Reading antibody substitutions against a DZANK-type domain

The target is a DZANK-type domain-containing protein from Acidimicrobiales.

Target sequence: MSNSAGSTDSTGSTGSALHCTSCGRPSSECAGCGRELDPPRFCATCGTRLAVRVSPAGYIGRCKHHGEVARS

Starting antibody Fv, with its heavy chain (HC) and light chain (LC) each numbered sequentially: VH: EVQLVQSGAEVKKPGESLKISCKGSGYTFTDYNIGWVRQMPGKGLEWMGYINPELSKTRYSEKFKVQVTISADKSISTAYLQWSSLKASDTAMYYCARENNRNVLGYFLDVWGQGTLVTVSS VL: DIVMTQTPLSLSVTPGQPASISCRSSQSLVYSFGVNLLHWYLQKPGQSPQLLIYEASNRFSGVPDRFSGSGSGTDFTLKISRVEAEDVGVYYCMQDYNIPDTFGQGTKVEIK

Predicted complex (target, then binder):
């Protein structure tokens, strides 16, 4: 019925993610658990689990709700 | 062997509540979303929504958003689909399915449960 | 919602003959790297659906090579090079480009 809470449904993250990309929990509940070279597992905007394709050149992560949201 | 095993068929009357289950085994349950798909008698497939069982985060098709509740208990590797008040129009086969997300860009349903037939009649 | 239109809705095939099923989307399903977010499922009589083809052209594990998928953008095709009795059932295309995921209305394949 209503949109998801918050005003950031369409944005990727560069410095203030709403969700941890390694565990998917709200950033306020995660003390930081990602590794520099690991592909993200969760969307920084909404916490949904990403579809991630990995290659020797890097990775692309797709959020089912926000499209491409991560790239190395 | 990766499996999703659903609870048995249900025969209900309009107005009753119902919660059906989908238990995953043979893989790490919390690593994948679980989607729910409805098939009305003699009809095609309709995607209803999904749950991330690790976080209990859900997303619904707008058609089903107020009609059902999707939930999960990750401690027993089980997802649920629930109605608070069934209608005759809820009579259908309901499938759960696992959404693959590994080394792909699509979210497709790679493992399906056997289905739960729900019949709602007076 | 993205509308998925399948043709034909019903198909009778002599065993050993080819079959071809078309799926058209109301908008392009092309994503990054030219990946098409279009998938094919088979529901055999009395069974749950099973995945056949993912991302337009990739056969899922265990799917015989007589099944192939092709197409890009809005037009997609599933081909069975030589239909066998075990191939009967209803074939569905599905997109996951936009929420909600949507299926085509299905193509029933029968042996005549």
């Amino acid at each position: 019925m209503s949109n998801s809470a918050g005003s950031t449904d369409s944005t990727g993250s560069t410095g203030s993610a709403l969700h941890c990309t390694s565990c998917g929990r709200p950033s306020s509940e995660c003390a930081g658990c990602g590794r520099e070279l690991d592909p993200p597992r969760f969307c920084a905007t909404c916490g949904t689990r990403l579809a991630v394709r990995v290659s020797p050149a890097g990775y692309i992560g797709r959020c089912k709700h926000h499209g491409e949201v991560a790239r190395s | 062997e990766v499996q999703l095993v659903q609870s048995g068929a249900e025969v209900k009357k309009p107005g009753e509540s119902l919660k059906i289950s989908c238990k995953g085994s043979g893989y790490t349950f919390t690593d994948y979303n679980i989607g729910w798909v409805r098939q009305m008698p003699g009809k095609g497939l309709e995607w209803m929504g999904y749950i991330n069982p690790e976080l209990s985060k859900t997303r619904y098709s707008e058609k089903f958003k107020v009609q059902v509740t999707i939930s999960a208990d990750k401690s027993i590797s089980t997802a649920y689909l629930q109605w608070s008040s069934l209608k005759a129009s809820d009579t259908a086969m309901y499938y759960c399915a696992r959404e693959n997300n590994r080394n792909v860009l699509g979210y497709f349903l790679d493992v399906w449960g056997q289905g739960t037939l729900v019949t709602v009649s007076s | 919602d993205i509308v998925m239109t399948q043709t034909p809705l019903s198909l009778s095939v002599t065993p050993g003959q080819p079959a071809s099923i078309s799926c058209r989307s109301s908008q392009s399903l092309v994503y990054s790297f030219g990946v098409n977010l279009l998938h094919w499922y088979l529901q055999k009589p009395g069974q749950s659906p099973q995945l056949l083809i993912y991302e337009a052209s990739n056969r899922f594990s265990g799917v015989p090579d007589r099944f192939s998928g092709s197409g890009s953008g809005t037009d997609f095709t599933l081909k069975i090079s030589r239909v066998e009795a075990e191939d009967v059932g209803v074939y569905y295309c599905m997109q996951d480009y936009n929420i909600p995921d949507t299926f085509g209305q299905g193509t029933k394949v029968e042996i005549k």

The structures and outcomes here are all computed rather than measured, so read every effect on binding as a prediction.

What does LC D96W do to target engagement? Prediction: probably weaker engagement. In the starting design, our first reference, LC Asp96 of CDR-L3 holds target Arg62 through a salt bridge and a backbone hydrogen bond. Tryptophan removes the negative charge and adds a bulky ring. The mutant cannot be placed reliably on the target, so either change could be responsible, and the reference stands.

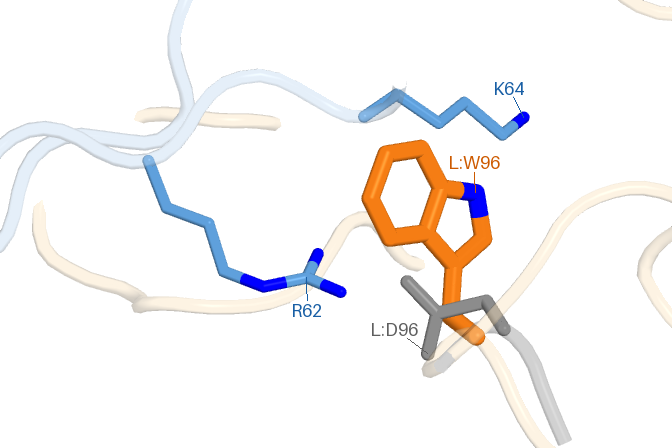
LC D96W beside target Arg62 and Lys64, with the old side chain in gray, the new one in orange and target residues in blue. These views use one predicted model apiece and draw its polar contacts as dashes; only those that persist from model to model count as bonds in the text.

For binding to the target, is LC V35W with LC L37F an upgrade or a downgrade? Prediction: neither, a sideways move. Both positions lie in CDR-L1. LC Val35 only grazes target Arg53, whereas tryptophan rests against it, and LC Phe37 meets target Arg62 as the leucine does. Elsewhere, HC Asn33 and HC Asn52 gain hydrogen bonds to target Arg49, and HC Asn101 bonds to the backbone of target Leu50. The added contact brings no clear advantage, and the pair is not kept.

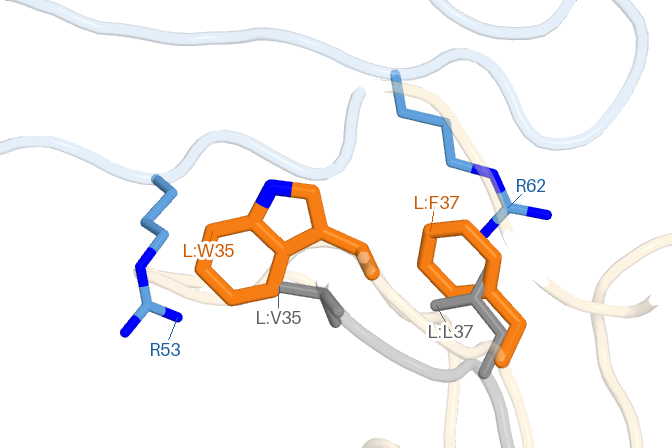
LC V35W and LC L37F with target Arg53 and Arg62.

Does HC E54K undermine what the reference already does well? Prediction: yes, it undermines it. HC Glu54 in CDR-H2 forms a salt bridge with target Arg25, and with lysine there the model finds no dependable binding arrangement. Repulsion is a plausible cause, since the substitution puts a positive charge beside an arginine that already has HC Lys74 nearby. Glutamate stays.

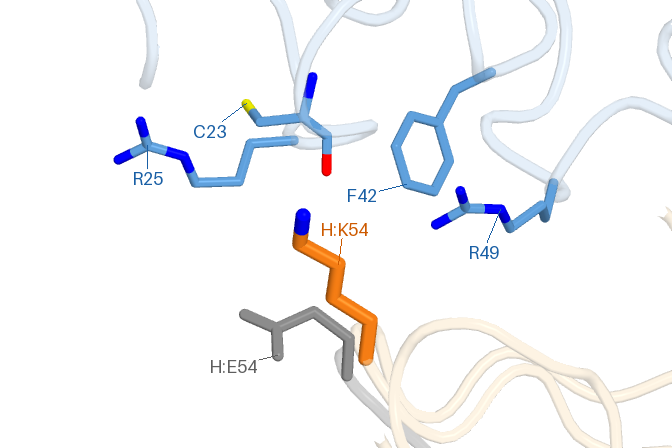
HC E54K with target Cys23, Arg25, Phe42 and Arg49.

What follows for target engagement from LC D101E? Prediction: probably weaker engagement. LC Asp101 in CDR-L3 pairs with the charge of target Lys64. Glutamate offers the same charge on a side chain one methylene longer, yet the mutant has no well-defined position on the target. The site may be sensitive to length as well as charge, though there are no new contacts to confirm that. Aspartate stays.

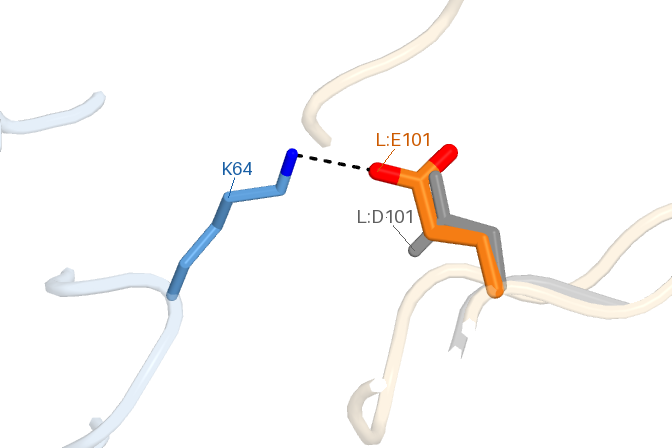
LC D101E with target Lys64.

Is the mutant carrying HC R59Q and HC E99I an upgrade or a downgrade? Prediction: neither. In CDR-H2, HC Gln59 lies against target His65 and hydrogen bonds to it, just as the arginine does. In CDR-H3, HC Ile99 gives up the glutamate's salt bridge to target Lys64 and makes no lasting contact of its own. The extra hydrogen bonds from HC Asn33, Asn52 and Asn101 appear again. The bridge may be dispensable, or the other changes may offset its loss. The reference is unchanged.

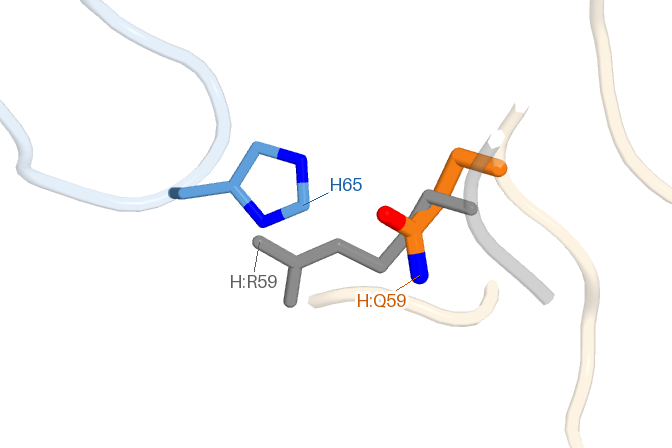
HC R59Q with target His65.

Does HC L55Q with LC L37D undermine the reference's hold on the target? Prediction: yes, it does. HC Leu55 in CDR-H2 sits against target Gly24 and Arg25, while LC Leu37 lies along target Arg62. With both leucines made polar, no trustworthy complex emerges. Lost nonpolar contact is a reasonable explanation, because an arginine offers a hydrocarbon stem as well as a charged tip. Neither substitution can be blamed alone, and both are dropped.

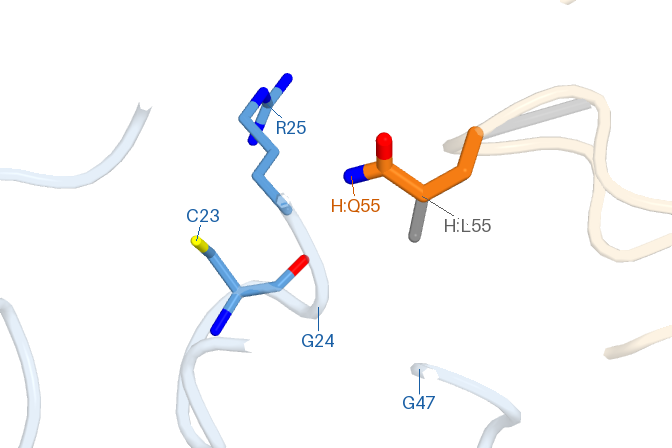
HC L55Q, laid onto the earlier design's pose, with target Cys23, Gly24, Arg25 and Gly47.

How does LC D96Q affect target engagement? Prediction: probably weaker engagement. Glutamine is polar and much closer to aspartate in size than tryptophan is, but it cannot form the salt bridge to target Arg62. Again the model cannot settle how the antibody sits. Together, these mutants suggest that the negative charge itself matters, and LC Asp96 remains.

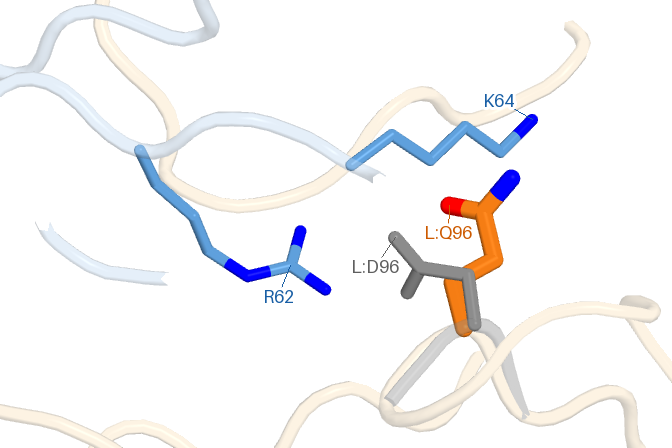
LC D96Q with target Arg62 and Lys64.

For binding, is LC Y31F an upgrade or a downgrade? Prediction: a large upgrade. LC Tyr31 in CDR-L1 lays its ring across target Arg62, Gly67 and Glu68, and hydrogen bonds to the backbone of that glutamate. Phenylalanine keeps the ring contacts and gives up the hydrogen bond. Meanwhile, HC Asn33 and Asn52 bond to target Arg49, and HC Asn101 to the backbone of target Leu50.

Those same HC bonds also arise in mutants that make no headway, so the contacts do not fully explain the gain. One possibility is that the tyrosine hydroxyl costs more to strip of water than its hydrogen bond repays. This mutant becomes the reference.

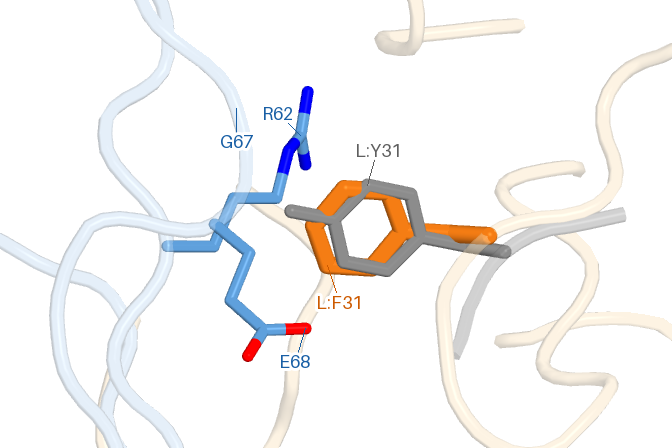
LC Y31F with target Arg62, Gly67 and Glu68.

Do HC Y32Q and HC E54Q together undermine the new reference? Prediction: no, the mutant keeps pace. HC position 32, in CDR-H1, only brushes target Arg49 with either side chain. HC Gln54 loses the salt bridge to target Arg25 and merely skims target Arg49. HC Asn101 also loses its contact with that Arg49 and a backbone hydrogen bond with target Val52. Set beside HC E54K, this suggests that position 54 tolerates losing its negative charge better than gaining a positive one. Neither substitution is kept.

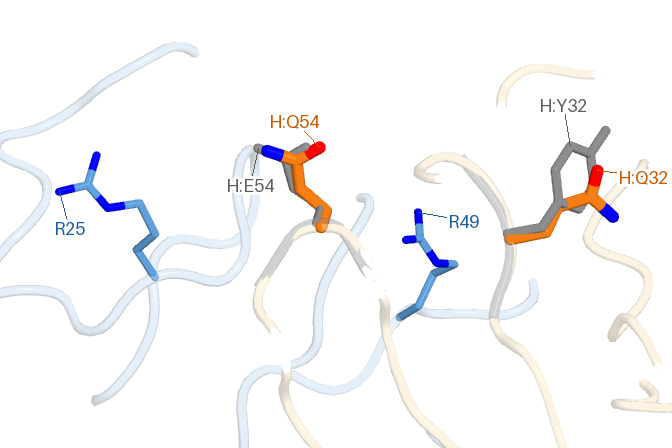
HC Y32Q and HC E54Q with target Arg25 and Arg49.

What is the consequence of LC E55R for target engagement? Prediction: probably much weaker engagement. LC Glu55 in CDR-L2 has no persistent contact with the target, but arginine there brings a positive charge close to target Arg53. CDR-H3 suffers too: HC Asn101 loses contact with target Arg49 and a backbone bond with target Val52, and HC Tyr107 comes away from target Leu50. Repulsion may be shifting the antibody, so even a residue outside the contact surface deserves care. Glutamate stays.

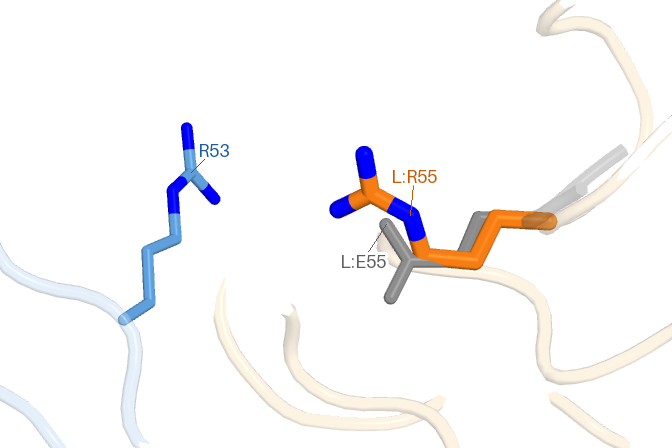
LC E55R with target Arg53.

Is LC Y97F an upgrade or a downgrade? Prediction: a sideways move. LC Tyr97 in CDR-L3 hydrogen bonds to target Arg62 through its own backbone, and phenylalanine does the same. Removing the hydroxyl probably matters little because the bond does not involve the side chain. The reference keeps its tyrosine.

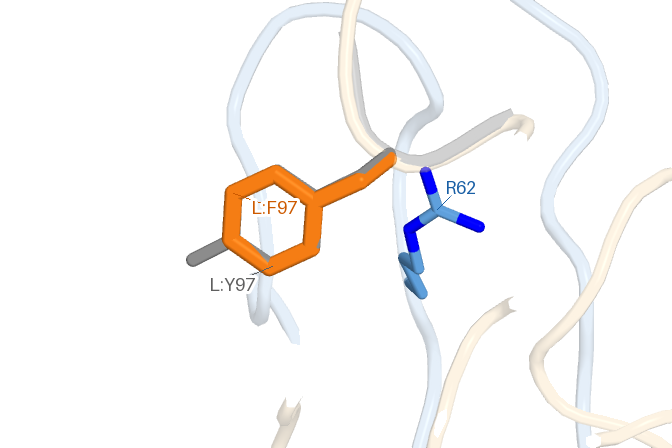
LC Y97F with target Arg62.

Does LC D96Y undermine what the reference does well? Prediction: yes, it undermines it. LC Tyr96 retains the backbone hydrogen bond to target Arg62 but loses the salt bridge. HC Tyr107 also stops resting on target Arg62 and Cys63, and gains contact with target Arg49. Tryptophan, glutamine and tyrosine all fall short at LC position 96, and their shared lack of charge is the simplest explanation. Aspartate is retained.

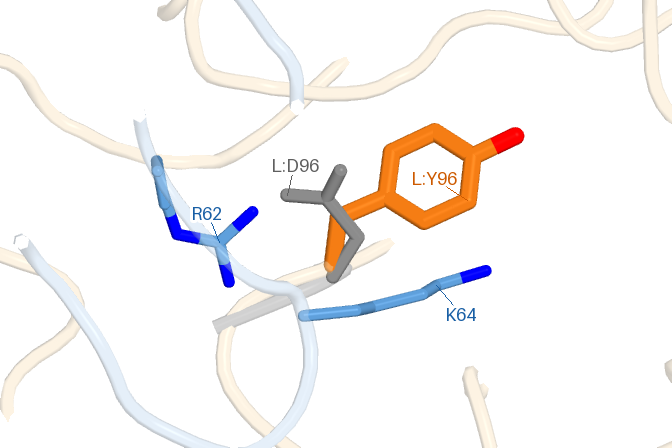
LC D96Y with target Arg62 and Lys64.

What does HC N101S mean for target engagement? Prediction: probably stronger engagement. HC Asn101 in CDR-H3 touches target Arg49 and Ala51, hydrogen bonds to the backbone of target Leu50, and pairs backbone to backbone with target Val52. Serine preserves all of this except the Arg49 contact, which HC Tyr107 picks up. A close approach between the positive charges of HC Arg102 and target Arg41 also disappears. The smaller side chain may let the loop settle more comfortably along the target strand. This mutant, which also carries LC Y31F, becomes the reference.

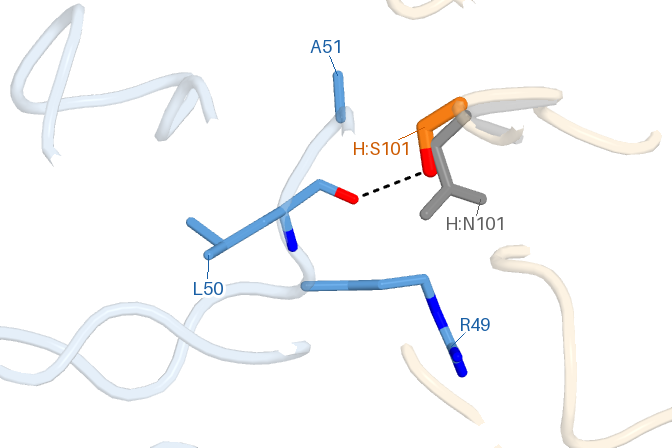
HC N101S with target Arg49, Leu50 and Ala51.

For binding, is HC K57T with LC F33V an upgrade or a downgrade? Prediction: an upgrade. HC Lys57 in CDR-H2 hydrogen bonds to the backbone of target Cys46 and touches target Gly47, while threonine makes no consistent contact. LC Phe33 in CDR-L1 leans on target Ile60 and Arg71. Valine keeps only the Ile60 contact, and neighboring LC Ser32 gains a hydrogen bond to target Arg71. Shedding a positive charge near a basic surface could help, as could the new bond, but the effects cannot be separated. Both substitutions enter the reference.

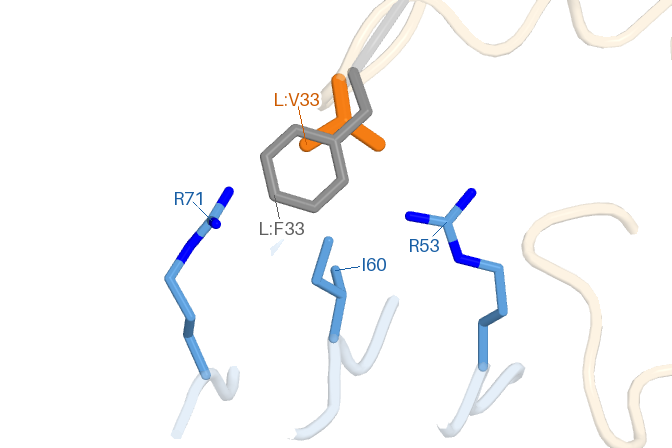
LC F33V with target Arg53, Ile60 and Arg71.

Does LC F31I with LC D101E undermine this reference? Prediction: yes, it does. Where LC Phe31 spans target Arg62, Gly67 and Glu68, isoleucine scarcely reaches Arg62. That target arginine also loses its salt bridge with LC Asp96 and its contact with HC Tyr107, and LC Ser32 lets go of target Arg71. LC Glu101 does maintain the salt bridge to target Lys64, which gains contact with HC Tyr50. The losses suggest that the flat ring helps organize the site, but LC D101E is unfavorable on its own, so the isoleucine cannot be singled out. Both are dropped.

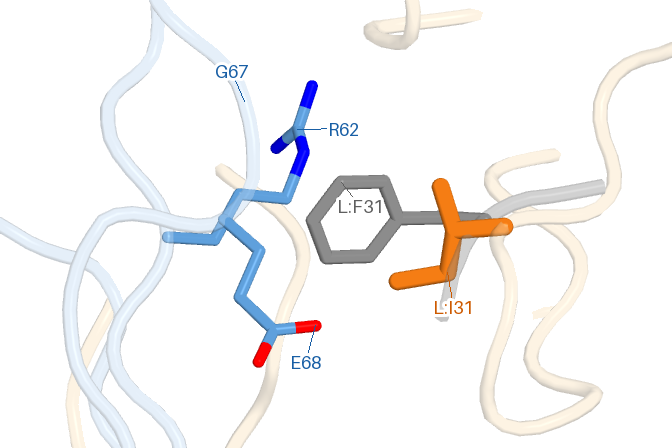
LC F31I with target Arg62, Gly67 and Glu68.

How does target engagement respond to HC R59Y? Prediction: probably no change. Tyrosine stays against target His65 but lacks the arginine's hydrogen bond to it, while HC Trp47 and HC Tyr50 gain contact with target Lys64. Along with the earlier glutamine mutant, this suggests a permissive position where several side chains can cover the histidine. The reference keeps arginine.

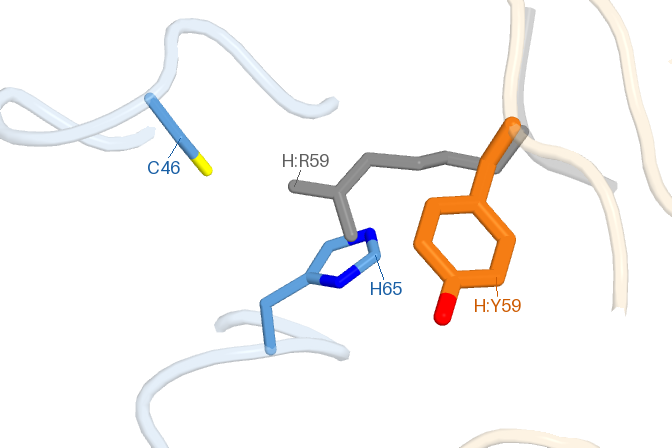
HC R59Y with target Cys46 and His65.

Is HC E99R an upgrade or a downgrade for binding? Prediction: a large downgrade. HC Glu99 forms a salt bridge with target Lys64, and the arginine mutant yields no credible bound structure. Isoleucine at this position is tolerated alongside HC R59Q, so the missing bridge is unlikely to be the whole cause. A long, positive side chain probably repels or crowds the target lysine. Glutamate stays.

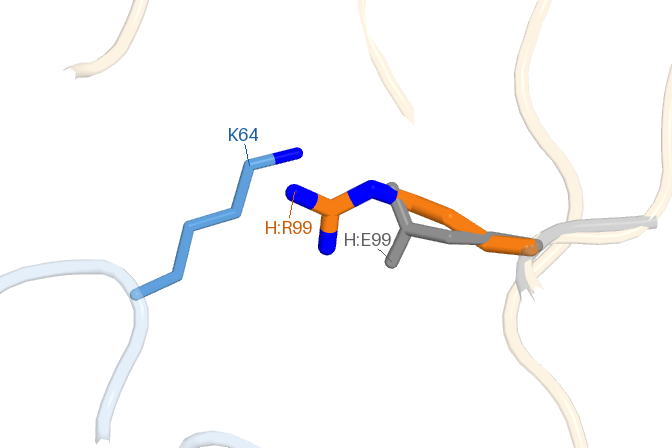
HC E99R, laid onto the earlier design's pose, with target Lys64.

Does LC V33W undermine what the reference does well? Prediction: no, it keeps pace. LC Val33 touches only target Ile60, whereas tryptophan spreads over target Arg53, Ser55, Tyr59 and Ile60. LC Ser32 gains contact with target Ile60 but loses its hydrogen bond to target Arg71. The wider coverage and the lost bond may roughly cancel, and valine is retained.

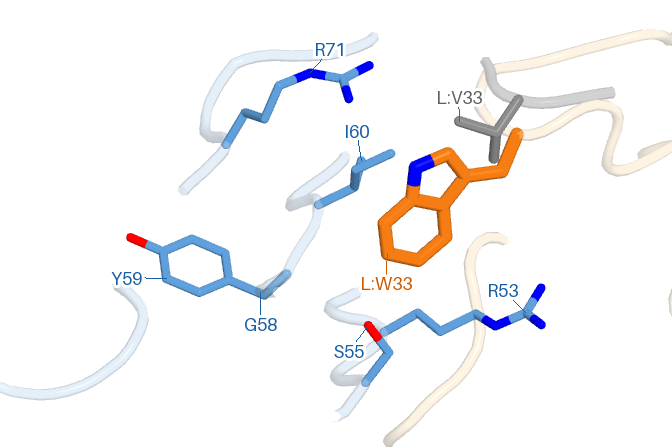
LC V33W with target Arg53, Ser55, Gly58, Tyr59, Ile60 and Arg71.

The best design overall carries LC Y31F, LC F33V, HC K57T and HC N101S. It is predicted to bind far better than the starting antibody, and its interface is modelled with confidence.

Final sequence: VH: EVQLVQSGAEVKKPGESLKISCKGSGYTFTDYNIGWVRQMPGKGLEWMGYINPELSTTRYSEKFKVQVTISADKSISTAYLQWSSLKASDTAMYYCARENSRNVLGYFLDVWGQGTLVTVSS VL: DIVMTQTPLSLSVTPGQPASISCRSSQSLVFSVGVNLLHWYLQKPGQSPQLLIYEASNRFSGVPDRFSGSGSGTDFTLKISRVEAEDVGVYYCMQDYNIPDTFGQGTKVEIK

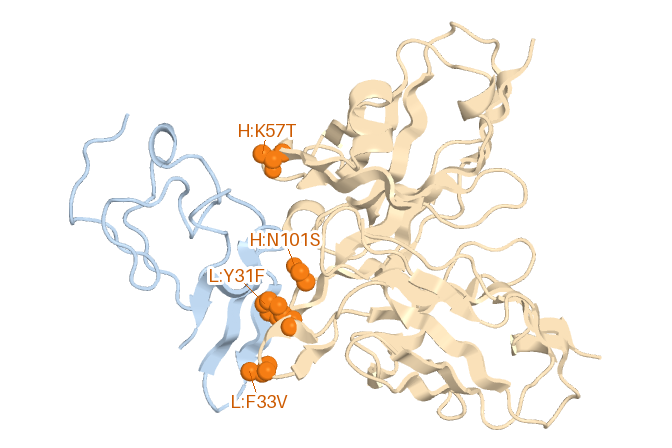
The whole final complex, with the target in pale blue, the antibody in pale orange and the side chains that differ from the start as orange spheres.

The predictions favor a binder that surrounds target Arg62 and Lys64. Target Arg62 is best served by aspartate at LC 96, phenylalanine at LC 31 and, less certainly, a nonpolar side chain at LC 37. Target Lys64 pairs with LC Asp101, where the shorter acid is preferred, and with HC Glu99, which appears more replaceable.

CDR-H3 carries much of the remaining modelled interface. HC Ser101, Asn103 and Val104 make backbone hydrogen bonds with target Val52, HC Leu105 covers target Arg53 and Ile60, and HC Tyr107 bridges the target segments from Arg49 to Ala51 and from Arg62 to Lys64. Of these positions only HC 101 is varied here, and small, polar serine is favored over asparagine. HC Thr30, Asp31, Asn33 and Asn52 hold target Arg49 through hydrogen bonds, and HC Leu55 lies against target Gly24 and Arg25. Threonine at HC 57 and valine at LC 33 are favored as a pair.

Above all, the predictions argue against new positive charge at HC 54, HC 99 or LC 55, near target Arg25, Lys64 and Arg53 respectively, and against removing the charge at LC 96. They give no clear reward for larger aromatic side chains at LC 33, LC 35 or LC 37, even where those cover more of the target.